Variants of a nanobody against a Bacteroides glycerophosphodiester phosphodiesterase

The starting design is a 121-residue nanobody that sits against a glycerophosphodiester phosphodiesterase from Bacteroides thetaiotaomicron, using all three CDR loops and part of its framework. The structures and binding effects here, however plausible, are computed rather than measured.

Target sequence: MDRLANLIVSRRGKQKKESHQTKVIAHRGFWNTPGSAQNSLAALVKADSIGCYGSEFDVWLTADDELMLNHDGWHDGYSLEKTSSDVLRTLKLSNGENMPTLEQFLDKAKKLKIHLILEMKPLSTPERETKAVEMILKLVEEKKLTHRVEYISFSRHVMCEFIRLAPPKTPILYLGQDISPKELKQLGATGADYNYWAYHKNPDWLKDLENSGMTSNVWTVNIPSEMQWCIDNGFDLITTDAPTAFLGL

Starting binder sequence: EVQLVESGGGLVQPGGSLRLSCAASGFTVSDNQMAWYRQAPGKGRELVAGIADGDFTGYADSVKGRFTISRDNAKNTLYLQMNSLRPEDTAVYYCAAETPLTGSRTFLEHWGQGTLVTVSS

Numbering is sequential along each chain, not by an antibody scheme. In the binder's CDR1, Q33 hydrogen-bonds to the backbone of target T220. In CDR2, D53 meets target R28, H71 and W219, while F56 rests on target Q177 and N195. CDR3 lays E98 against target I223, R105 across target F30, T33 and T244, and F107 against target W31, N222 and D241. Framework L47 covers target W197.

The first candidate carries P100T, replacing a CDR3 proline that only grazes target N32. The swap is predicted to be strongly affinity-enhancing, and this becomes the template, the best design so far, on which further swaps are made. The threonine finds no lasting partner. Binder R105 trades target T244 for N32, and binder S104 loses its backbone hydrogen bond to N32. These contacts do not explain so large a gain, though removing proline may let the loop relax.

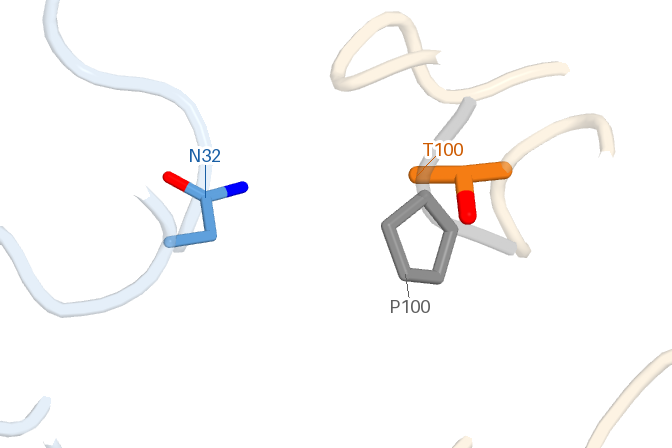
P100T beside target N32, with the old side chain gray, the new one orange and target residues blue. Each close-up shows one of several predicted models, with close polar atoms joined by dashes; the text follows the consensus of the predictions, so the two can differ.

Next, E98T shortens a CDR3 glutamate that, in the template, hydrogen-bonds to target Y196 and leans on I223. According to the structural model, it greatly decreases binding, so the glutamate stays. No reliable placement emerges for the variant. Threonine can hydrogen-bond too, but presumably lacks the reach or charge needed here.

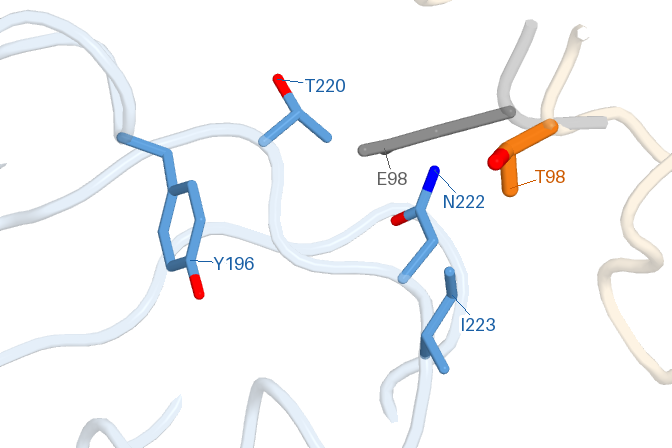
E98T with target Y196, T220, N222 and I223.

F107G removes the CDR3 ring lying against target N222, D241 and A242. This is expected to make the binder hold the target far worse, and the swap is dropped. The variant's position is uncertain, but glycine would likely leave a gap where the ring sat and loosen the loop as well.

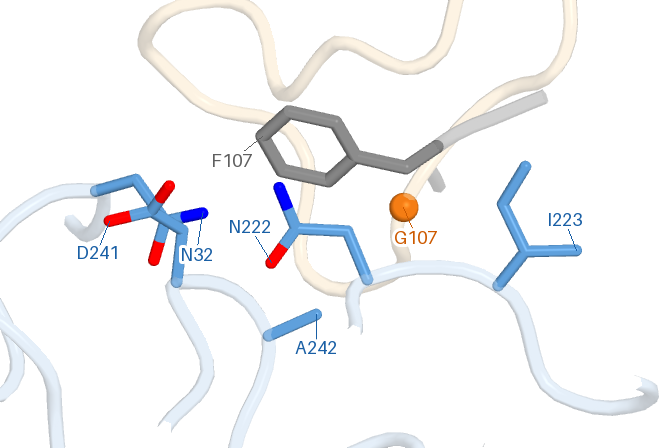
F107G with target N32, N222, I223, D241 and A242.

In CDR1, A35 just brushes target W197. Introduce A35W and what you get is a steep decline in predicted binding, so the template stands. There is no trustworthy complex to inspect. My reading is that a space suited to a methyl group cannot take an indole, whatever the appeal of an aromatic neighbor.

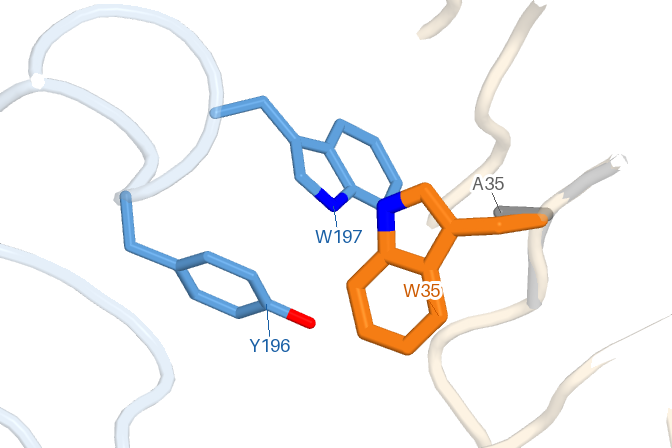
A35W laid onto the template's pose, with target Y196 and W197.

E98M returns to the glutamate that contacts target Y196 and I223. Under this swap, computed affinity moves sharply downward, and E98 is retained. The binding geometry is left unresolved. Methionine has the length that threonine lacks and could suit an isoleucine, so the two results together point to the carboxylate as the important feature.

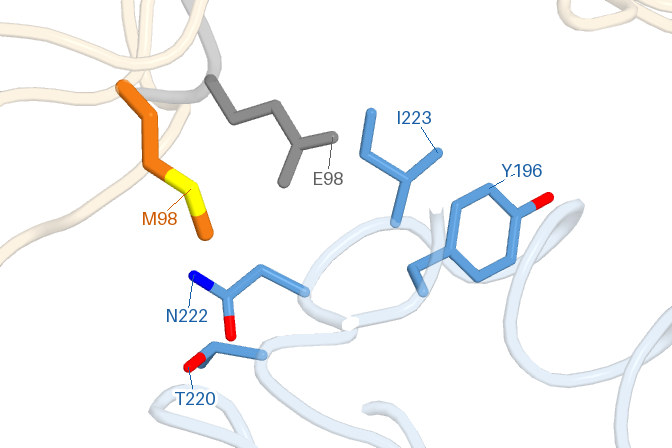
E98M with target Y196, T220, N222 and I223.

D53T changes the CDR2 aspartate that forms a salt bridge with target R28, hydrogen-bonds to H27 and H71, and rests against the latter. With this candidate, binding drops heavily, per the model, and the aspartate is kept. The nanobody has no well-defined seat on the target. A carboxylate suits a cluster of arginine and histidines, and a neutral, branched threonine probably cannot stand in for it.

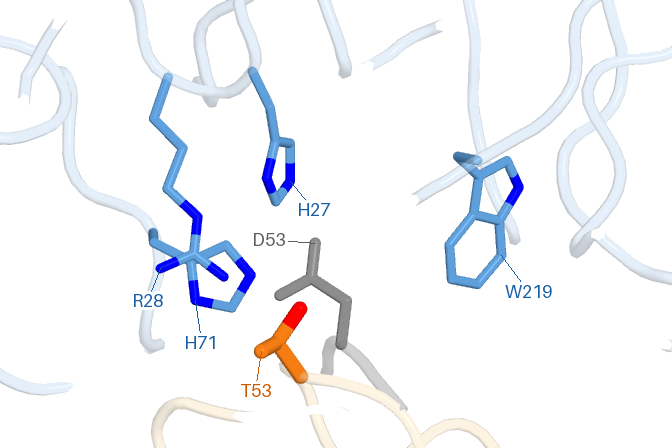
D53T laid onto the template's pose, with target H27, R28, H71 and W219.

R105G strips away a CDR3 arginine that lies along target N32 and T33 and hydrogen-bonds to T33. The variant is predicted to enhance affinity and becomes the template, now carrying P100T and R105G. The glycine makes a backbone-to-backbone hydrogen bond with target N32. Binder T100 also gains a hydrogen bond to N32, binder E98 gains one to target N222, and binder L47 reaches target R3. In exchange, binder A52 and D53 lose their packing against target W197 and H71, respectively. Glycine's small size and flexibility plausibly let the main chain settle closer.

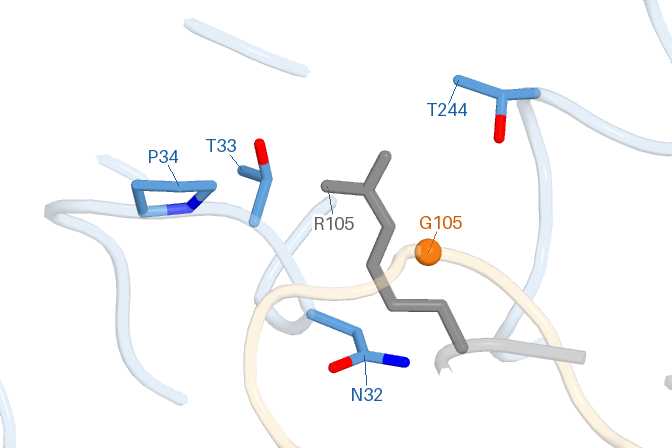
R105G with target N32, T33, P34 and T244.

G105Y puts an aromatic ring on that glycine, whose backbone pairs with the backbone of target N32. In the structural model this decreases binding, so G105 remains. The tyrosine keeps a backbone hydrogen bond to N32 and spreads over target N32, T33 and P34, but the contacts just gained by binder L47, E98 and T100 disappear. As with arginine, a large side chain here seems to buy local contact at the expense of the wider fit.

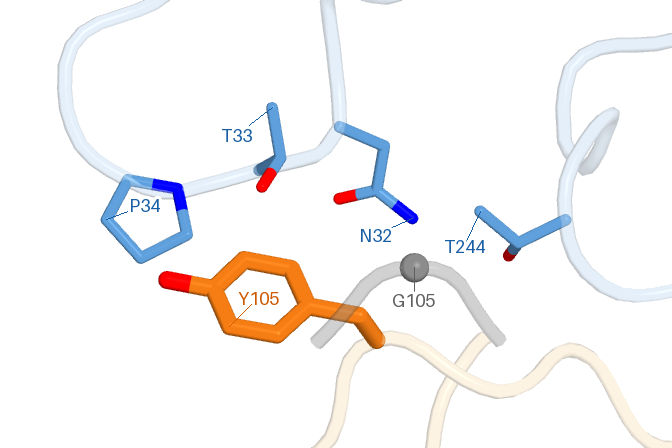
G105Y with target N32, T33, P34 and T244.

Next door, S104T adds a methyl group to a serine at the edge of contact with target N32. The prediction is that it makes the nanobody bind worse, and serine stays. Threonine meets N32 just as faintly, so the contacts offer no explanation. Branching close to the backbone may be awkward in this part of the loop.

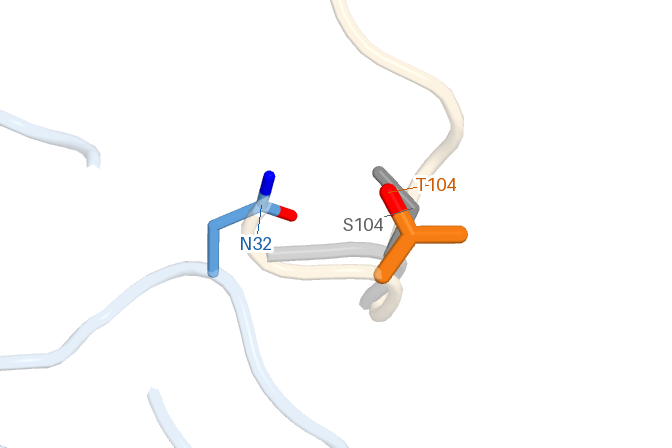
S104T beside target N32.

In the current template, binder E98 forms a salt bridge with target R3, hydrogen-bonds to N222 and touches I223, while lying near the like-charged E226. Introduce E98W and the result is a large decline in computed binding, leaving the template unchanged. No dependable arrangement is found for the pair. Small polar, flexible nonpolar and aromatic replacements have now all fared badly, suggesting that the glutamate's polar bonds outweigh any repulsion from E226.

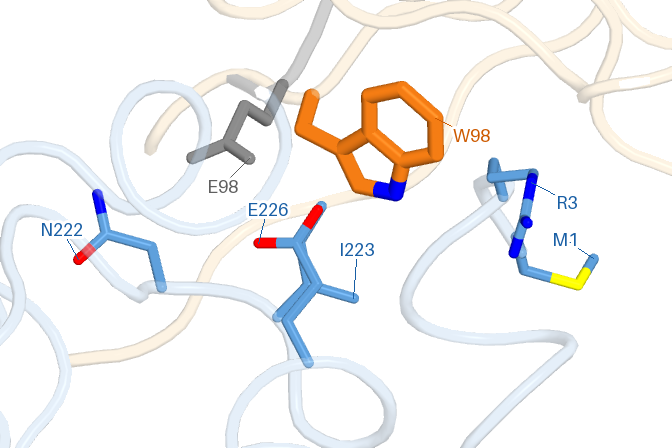
E98W with target M1, R3, N222, I223 and E226.

Another candidate combines Y59L and F107N. The CDR2 tyrosine only skims target W197 and K201, whereas the phenylalanine nestles against target W31, N222, D241 and A242. Under the pair, modelled affinity moves far downward, and neither swap is kept. The new contacts cannot be read with any assurance. Loss of the ring would fit the F107G result, but a cost from Y59L cannot be separated out.

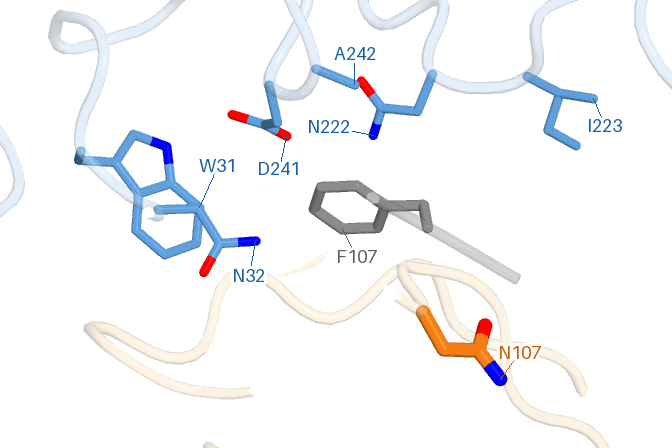
F107N with target W31, N32, N222, I223, D241 and A242.

F107N is then paired with E109M, replacing the same ring along with a CDR3 glutamate that sits near the negative charge of target E226. Binding drops steeply, per the model, and the template is retained. Where this variant would sit is unclear. The swaps are not tested separately, although every candidate lacking F107 has fallen a long way, which makes the missing ring the likelier cause.

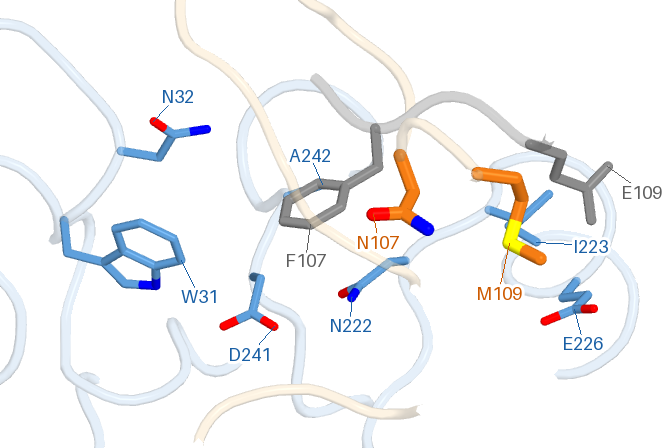
F107N and E109M with target W31, N32, N222, I223, E226, D241 and A242.

L101S and E109M together change a CDR3 leucine that scarcely reaches target N32 and the glutamate near target E226. This variant is computed to be affinity-enhancing, and both swaps enter the template. S101 remains marginal to N32, while M109 settles against target I223. Binder A52 now meets target Y196, and binder D53 gives up its salt bridge with target R28, gaining contact with W219 and a hydrogen bond to T220. Binder K64 is also no longer close to the like-charged target K201. Exchanging repulsion for nonpolar packing at position 109 is an attractive explanation, but the gain belongs to the pair.

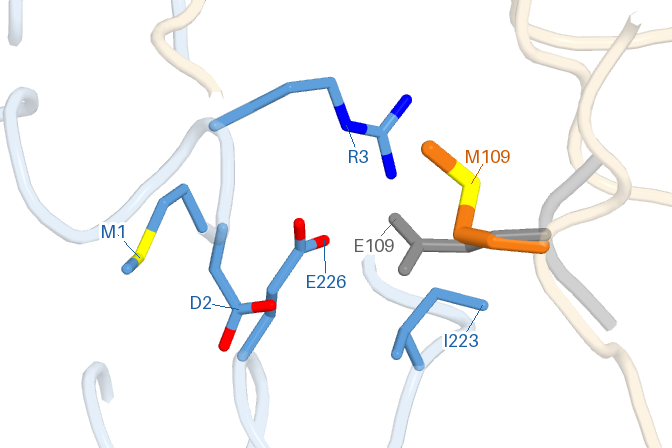
E109M with target M1, D2, R3, I223 and E226.

T57N alters a CDR2 threonine whose backbone hydrogen-bonds to target K201. According to the model, it decreases binding, and threonine is kept. The asparagine makes only glancing contact with target Q177, and the K201 bond is absent. Since that bond uses the main chain, threonine may help indirectly by holding the backbone in position.

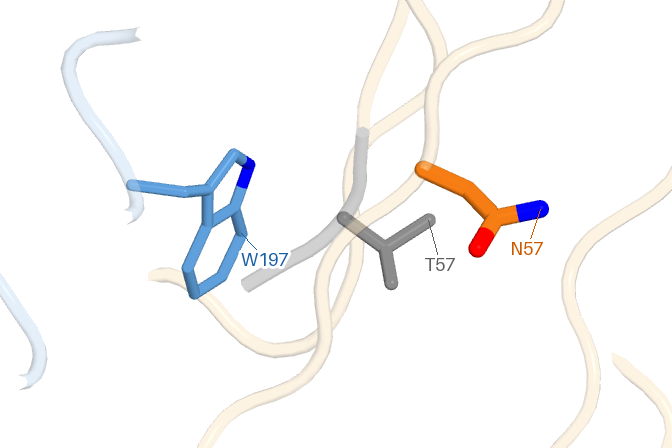
T57N near target W197.

The best design overall carries P100T, L101S, R105G and E109M, all in CDR3. It is predicted to bind far better than the start, with a confidently modelled interface.

Final binder sequence: EVQLVESGGGLVQPGGSLRLSCAASGFTVSDNQMAWYRQAPGKGRELVAGIADGDFTGYADSVKGRFTISRDNAKNTLYLQMNSLRPEDTAVYYCAAETTSTGSGTFLMHWGQGTLVTVSS

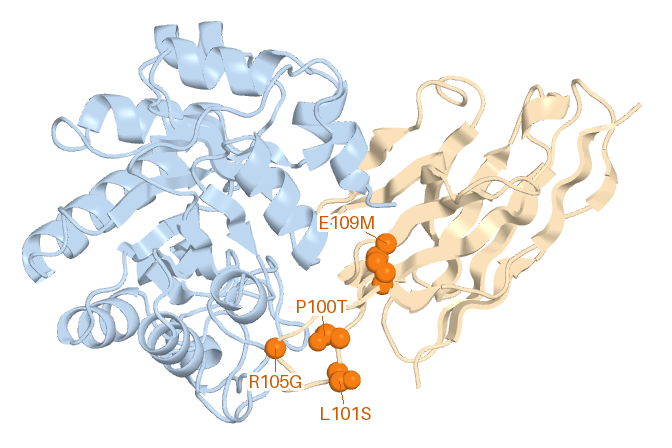
The final complex, with the target pale blue, the binder pale orange and side chains that differ from the start as orange spheres.

For this target, the predictions favor a binder with glutamate at 98 to meet target R3 and N222, aspartate at 53 beside target W219 and T220, and a phenylalanine ring at 107 against target W31, N222 and D241. Threonine is preferred to asparagine at 57, where the backbone engages target K201. Binder Q33, Y37, L47 and F56 supply further contact, though their alternatives are untested.

Near target N32, the predictions favor a loop that can bring its backbone close, with glycine at 105, serine at 104 and threonine in place of proline at 100. Methionine at 109, beside target I223, is favored in combination with serine at 101. They argue against bulk at binder positions 35 and 105, against losing the ring at 107, and against removing the carboxylates at 53 and 98, even where a like charge lies nearby.